# Substitutions in a nanobody against a Sel1 repeat protein

The target was a Sel1 repeat family protein from Nitrospiraceae, possibly a single domain of it: MPQDYVQARQWYEKAAIQGDESAQYNLGLLYANGWGVPQDYVQARQWFEKAAVQRDAKAQHSLGLLYAKGQGVSQDFVQAYMWYSLAIANGEKEGAIIRDALVKRMTPAQIAEAQKRAREWKPKTNAQRPTP

The starting design was a 120-residue nanobody: QVQLQESGGGLVQAGGSLRLSCAASGSLFGLLYMDWDRQAPGKQRELVATILIYDVTKYADSVKGRFTISRDNAKNTVYLQMNSLKPEDTAVYYCNAAILIGGGRRRQYWGQGTQVTVSS

A model of the two together, with the target as the first chain:
């Protein structure tokens, strides 16, 4: 039997609710693309945020994309640059192409603020799976 | 997942214009950039133009000032406006998209190509 996106979503939901950051990222992707659910960038952002604060680099990059485009959140290039920088530091090095291109849309003060936020950013500790 | 379909190629006289279209089906979430490449008979494929998600564009020196890449996000379509065409622009033109897939890796998706022939 071919697997479908609805079944994949149900499995990701179970793990995502329990704090699994990979499942949270994948659930965000399903909402961002409308796979197995109606497309919903607000839901995508919320799930990407949960994974991003746990240092999931793919989710950090995806959250940066949402801020850069203003999808599911008001457009914010400072936040986008910060999240791209964190994702790059955590292994999404190909994202440097996009972050460096974003500079053409930003002032030096915005870039400095985004860099400061990336340096001062702390991952969420104990935001893992629920104990009960 | 992502499929790209080029259109708009054809035969045109030197000095003429063509507009190529690349329609994407599926979601382009995670898109890094889209390119137009071309390949003339017996030659290596070469990059012609790039557009990033912030509409930052780059061009091969051989086409600067004559070609313009643009995007219509509502239609998930990228265009290549080709003006002042020359016989050396004759090639199959390919659209491609680079999408970030995690783990520091990206995946390229390619269209089937569209023929552009510029006669003297």
């Amino acid at each position: 039997m071919p697997q479908d996106y609805v079944q994949a979503r149900q499995w990701y939901e179970k793990a995502a609710i329990q704090g699994d950051e990979s499942a949270q990222y994948n659930l965000g992707l399903l909402y961002a693309n409308g796979w197995g659910v109606p497309q919903d960038y607000v839901q995508a952002r919320q799930w990407f945020e949960k994974a991003a604060v746990q240092r999931d680099a793919k989710a950090q990059h995806s959250l940066g994309l949402l801020y850069a485009k203003g999808q599911g959140v008001s457009q914010d290039f400072v936040q986008a640059y910060m999240w791209y920088s964190l994702a790059i530091a955590n292994g999404e090095k190909e994202g440097a192409i996009i972050r460096d291109a974003l500079v053409k849309r930003m002032t030096p003060a915005q870039i400095a603020e985004a860099q400061k936020r990336a340096r001062e950013w702390k991952p969420k500790t104990n935001a893992q799976r629920p104990t009960p | 997942q992502v499929q790209l379909q080029e259109s708009g190629g054809g035969l045109v006289q030197a000095g003429g214009s063509l507009r190529l279209s690349c329609a994407a089906s599926g979601s382009l979430f995670g898109l890094l950039y889209m390119d137009w490449d071309r390949q003339a008979p017996g030659k290596q494929r070469e990059l012609v133009a790039t557009i990033l998600i912030y509409d930052v564009t780059k061009y091969a020196d051989s086409v600067k000032g004559r070609f313009t890449i643009s995007r219509d996000n509502a239609k998930n379509t990228v265009y290549l406006q080709m003006n002042s065409l020359k016989p050396e622009d004759t090639a199959v033109y390919y659209c491609n998209a680079a999408i970030l897939i995690g783990g520091g890796r990206r995946r390229q998706y390619w269209g089937q190509g569209t023929q552009v022939t510029v006669s003297s």

The nanobody met a largely helical surface with all three CDR loops. In CDR1, Phe29 sat among mostly nonpolar target side chains, and Ser27 hydrogen-bonded to target Asn33. CDR2 lay along the helix running from target Ile97 to Arg105, while CDR3 reached target His61, Glu92 and Glu94.

Residues are numbered sequentially along each chain, not by an antibody scheme. All structures and binding outcomes here were computed, and none was measured. Each design carried one new substitution and was compared with the baseline, the best design up to that point.

## Tyr54Asn

Tyr54Asn, in CDR2, ranked worse. The tyrosine had contacted target Ala68, Tyr84, Ile98, Ala101 and Leu102, hydrogen-bonding to Tyr84 and, through backbone, to Arg105. The variant could not be placed reliably, but a polar amide plausibly suited this greasy patch poorly.

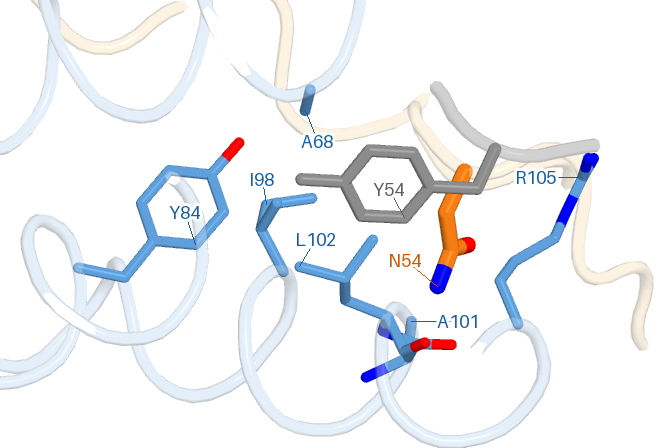
Tyr54Asn overlaid on the baseline pose near target Tyr84, Ile98 and Leu102, with the old side chain gray, the new one orange and target residues blue. These views use one predicted model apiece and draw its polar contacts as dashes; only those that persist from model to model count as bonds in the text.

## Tyr54Arg

Predicted affinity fell with Tyr54Arg, and the binding geometry was again uncertain. Arginine may have brought an unwelcome positive charge into the same nonpolar patch, close to target Arg105.

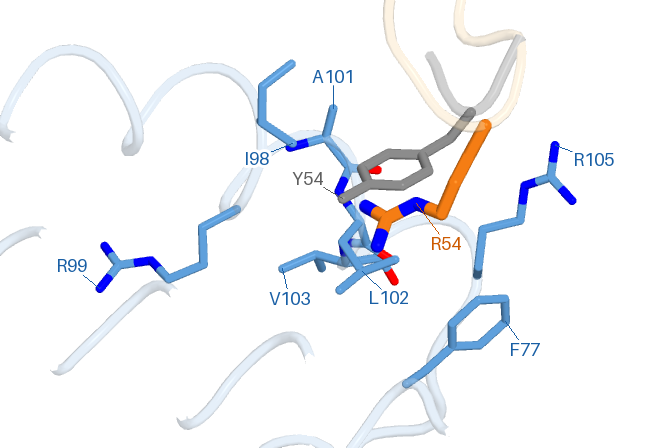
Tyr54Arg overlaid on the baseline pose, with target Ile98, Leu102 and Arg105.

## Val56Trp

Val56Trp ranked below the baseline. This CDR2 valine had rested against target Ala101 and Lys104. No dependable pose emerged for tryptophan, whose double ring may have been too bulky there.

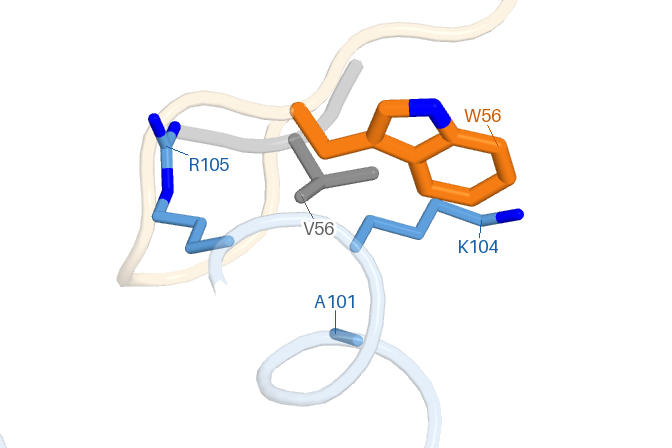
Val56Trp with target Ala101, Lys104 and Arg105.

## Val56Ile

Val56Ile left predicted affinity about level and was not kept. Isoleucine preserved the contacts with target Ala101 and Lys104, and binder Ile53 gained one with target Lys69. The site apparently tolerated an extra carbon without rewarding it.

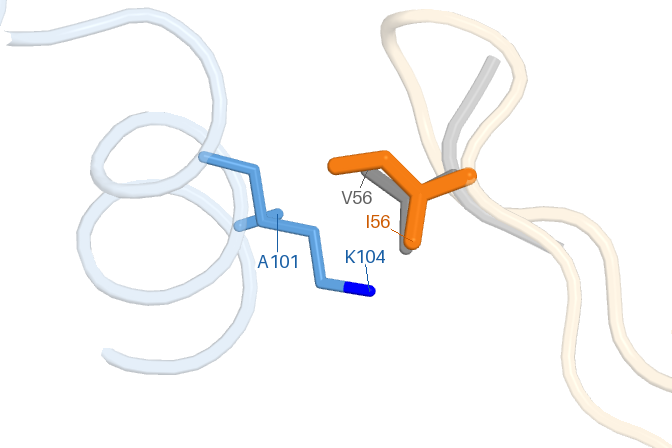
Val56Ile beside target Ala101 and Lys104.

## Leu52Ser

With Leu52Ser, the design ranked worse. The CDR2 leucine had leaned on target Ile97. The variant's placement was unresolved, though a short, polar serine would be expected to cover that hydrophobic side chain less well.

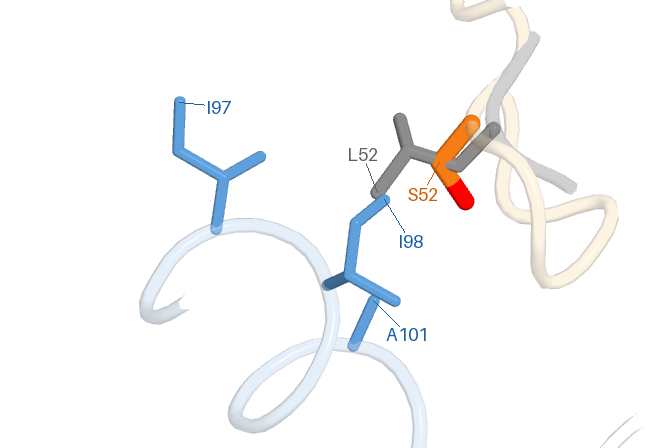
Leu52Ser overlaid on the baseline pose, with target Ile97, Ile98 and Ala101.

## Ser27Thr

Ser27Thr ranked about the same, so serine stayed. Threonine still touched target Asn33 but lacked serine's hydrogen bond to it, suggesting that this CDR1 bond contributed little.

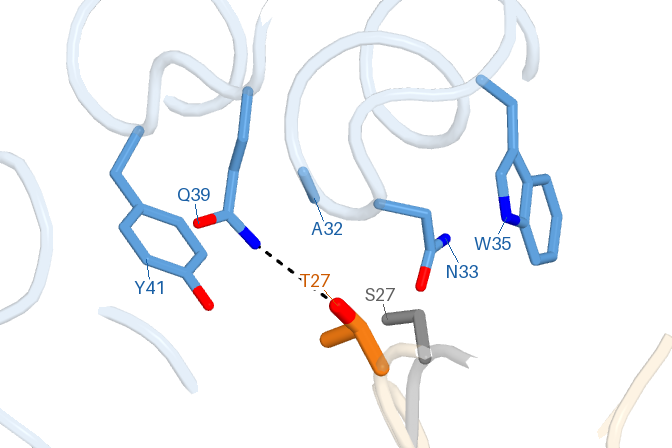
Ser27Thr near target Ala32, Asn33 and Trp35.

## Phe29Ser

Phe29Ser lowered predicted affinity. The ring had nestled among target Leu29, Ala32, Phe48, Ser62 and Leu66. Serine yielded no trustworthy pose and was probably too small and polar to fill that pocket.

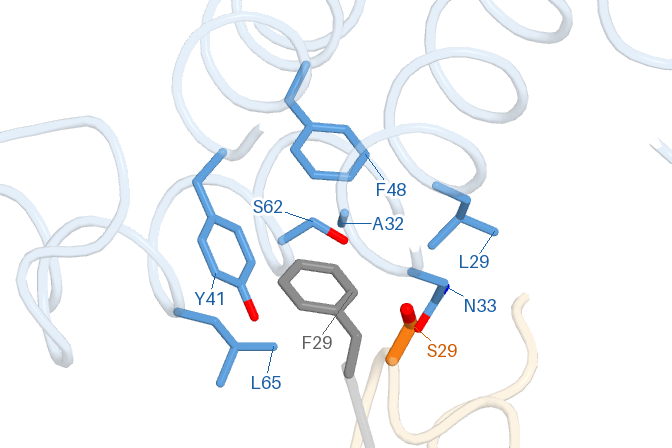
Phe29Ser overlaid on the baseline pose, with target Leu29, Ala32 and Phe48.

## Tyr54Val

Tyr54Val ranked better and became the baseline. Valine gave up tyrosine's contacts with target Ala68, Tyr84 and Ala101 but retained Ile98, Leu102 and the backbone hydrogen bond to Arg105. Binder Ile53 also gained contact with target Leu65.

Together with asparagine and arginine, this suggested that position 54 preferred a side chain both compact and nonpolar. Removing the ring may have let its neighbor settle closer.

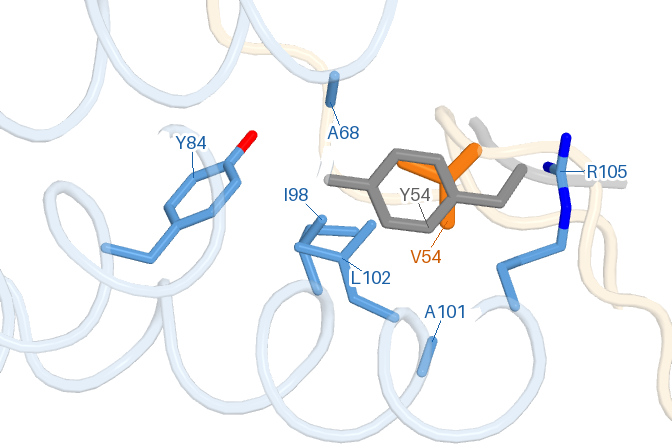
Tyr54Val with target Tyr84, Ile98, Leu102 and Arg105.

## Tyr33Phe

Predicted affinity rose with Tyr33Phe, which was carried forward alongside Val54. This CDR1 tyrosine had lain against target Ile97, whereas phenylalanine only grazed it, and binder Ser27 picked up target Trp35. Shedding a hydroxyl can make a ring easier to bury, but the contacts did not clearly explain the gain.

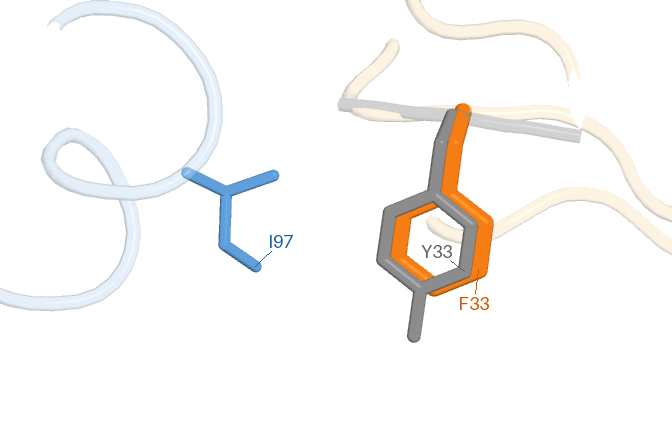
Tyr33Phe beside target Ile97.

## Ile53Phe

Ile53Phe ranked far worse. Phenylalanine kept the CDR2 isoleucine's contacts with target Leu65, Lys69 and Ile98 and added Ala68. Elsewhere, however, binder Ser27 lost its hydrogen bond to target Asn33, binder Leu32 left target Glu94, and binder Gly104 lost its backbone bond with target Gly91. The larger ring may have shifted the whole nanobody, costing more than it added locally.

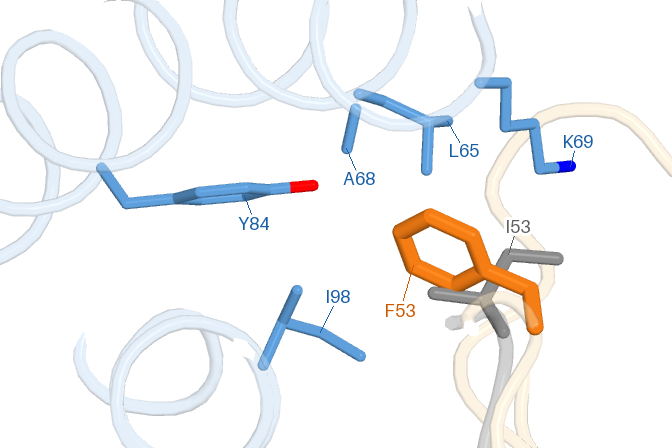
Ile53Phe among target Leu65, Ala68, Lys69 and Ile98.

## Gly102His

Gly102His, in CDR3, made little difference to the ranking and was set aside. Glycine had brushed target Lys58 and Glu92, while histidine brushed Tyr25 and Leu29 instead. Binder Phe29, Val56 and Leu100 gained contacts with target Tyr41, Arg105 and Glu92, respectively. Binder Ser27 left target Trp35, and binder Gly103 and Gly104 lost backbone bonds to target Glu92 and Gly91. These changes seemed to cancel.

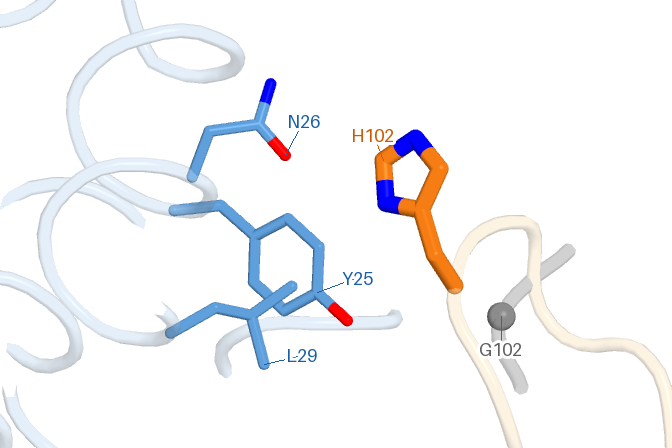
Gly102His near target Tyr25, Asn26 and Leu29, with the old binder overlaid on the new pose.

## Phe29Ser with Val54 and Phe33

On this baseline, Phe29Ser sent predicted affinity sharply down. The ring's pocket now included target Leu65 as well, and the serine variant again could not be positioned with confidence. The gains at positions 33 and 54 had apparently not made the ring dispensable.

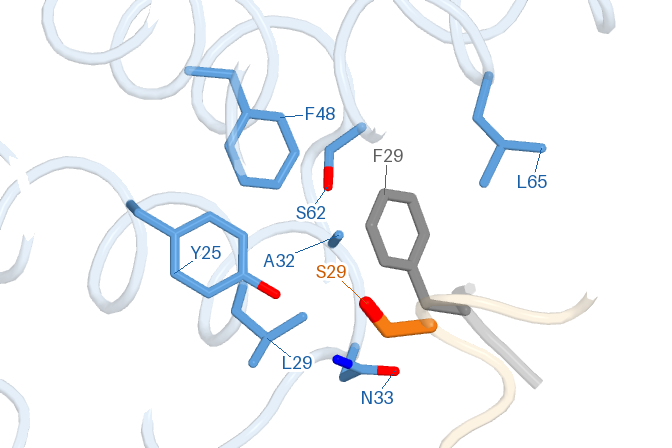
Phe29Ser overlaid on the baseline pose, with target Leu29, Phe48 and Leu65.

## Leu31Val

Leu31Val ranked roughly level and was not adopted. The CDR1 leucine had only skimmed target Leu65, and valine made no consistent contact, so there was probably little to lose.

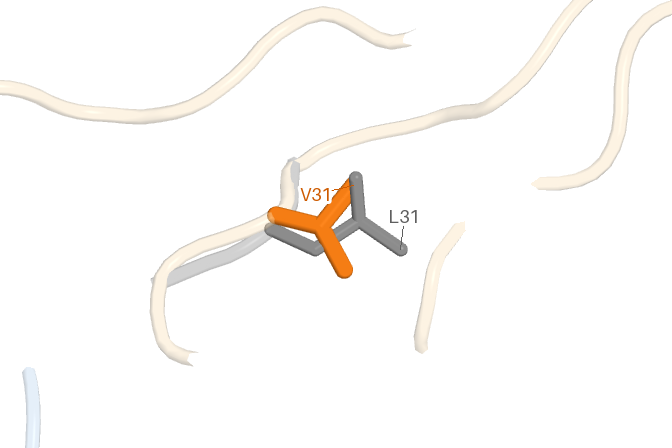
Leu31Val, with no target residue close enough to be drawn.

## Gly30Met

Gly30Met ranked far better and joined Phe33 and Val54 in the baseline. The CDR1 glycine had made only glancing contact with target Leu65, whereas methionine reached target Leu29 and His61. Its flexible, nonpolar chain probably filled unused space beside the pocket holding binder Phe29.

Binder Ile53 traded its packing against target Lys69 for a backbone hydrogen bond to that residue. The bond from binder Ser27 to target Asn33 and the contact from binder Leu32 to target Glu94 disappeared, so neither seemed essential.

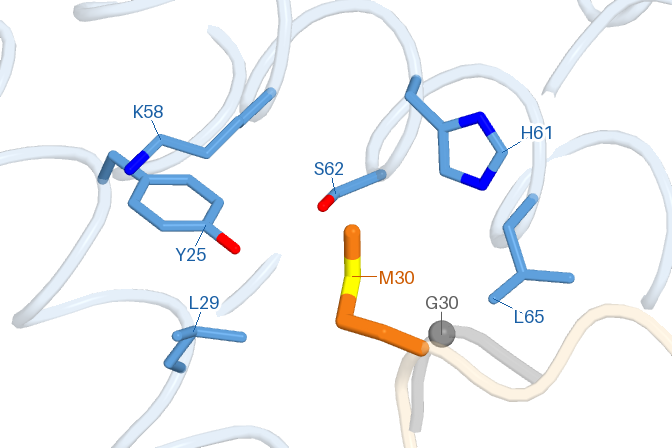
Gly30Met near target Leu29, His61 and Leu65.

## Arg106Tyr

Predicted affinity dropped steeply with Arg106Tyr. The CDR3 arginine had both rested against target Glu94 and formed a salt bridge with it. Tyrosine kept the contact but, being neutral, could not pair charges, and binder Leu100 also lost touch with that glutamate. The missing salt bridge was the likeliest cause.

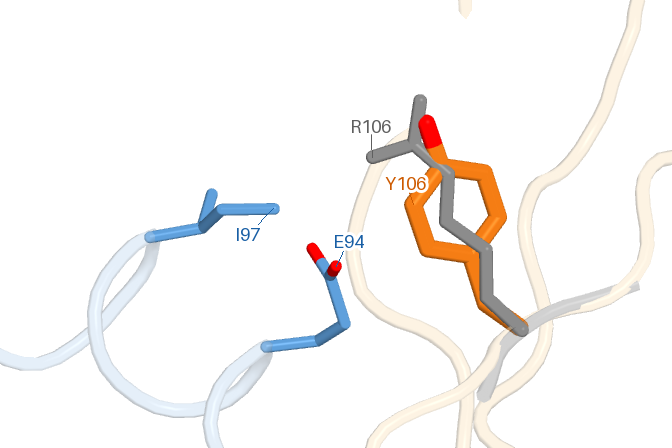
Arg106Tyr with target Glu94 and Ile97.

## Phe29Leu

Phe29Leu ranked far below the baseline. The leucine still reached target Leu29, Ala32 and Phe48, but not Tyr41, Ser62, Leu65 or Leu66. Binder Ser27 and Leu32 regained their links to target Asn33 and Glu94, while binder Val56 left target Lys104 and binder Gly104 lost a backbone bond to target Glu92. Read alongside serine, this implied that hydrophobicity alone was insufficient and that the pocket needed the ring's size and shape.

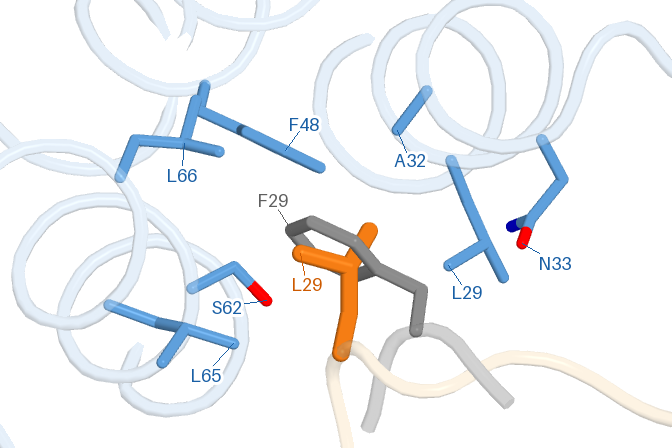
Phe29Leu among target Leu29, Phe48, Leu65 and Leu66.

## The final design

The best design overall combined Gly30Met, Tyr33Phe and Tyr54Val. It ranked far better than the start, and its interface was predicted with confidence.

Its sequence was: QVQLQESGGGLVQAGGSLRLSCAASGSLFMLLFMDWDRQAPGKQRELVATILIVDVTKYADSVKGRFTISRDNAKNTVYLQMNSLKPEDTAVYYCNAAILIGGGRRRQYWGQGTQVTVSS

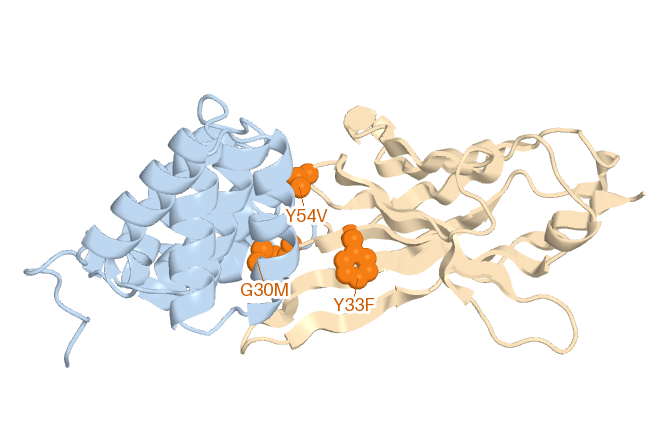
The whole final complex, with the target pale blue, the binder pale orange and side chains that differ from the start as orange spheres.

## What this target wants from a binder

The predictions favored a well-filled hydrophobic site under CDR1. Binder position 29 did best with phenylalanine, in the pocket around target Leu29, Phe48, Leu65 and Leu66, and position 30 with methionine reaching target Leu29 and His61.

Along target Ile97 to Leu102, they favored nonpolar side chains of fitting size: phenylalanine at binder position 33, leucine at 52, isoleucine at 53, valine at 54, and valine or isoleucine at 56. They also favored a positive charge opposite target Glu94, supplied by binder Arg106. The final model held a salt bridge from binder Asp55 to target Lys69 and backbone bonds from binder Gly103 and Gly104 to the target's Gly91–Glu92 loop, although those binder positions were never varied.

The changes to avoid, by these predictions, were shrinking binder position 29, placing polar side chains at 52 or 54, adding large rings at 53 or 56, and removing the charge at 106. The substitutions tried at 27, 31 and 102 mattered little.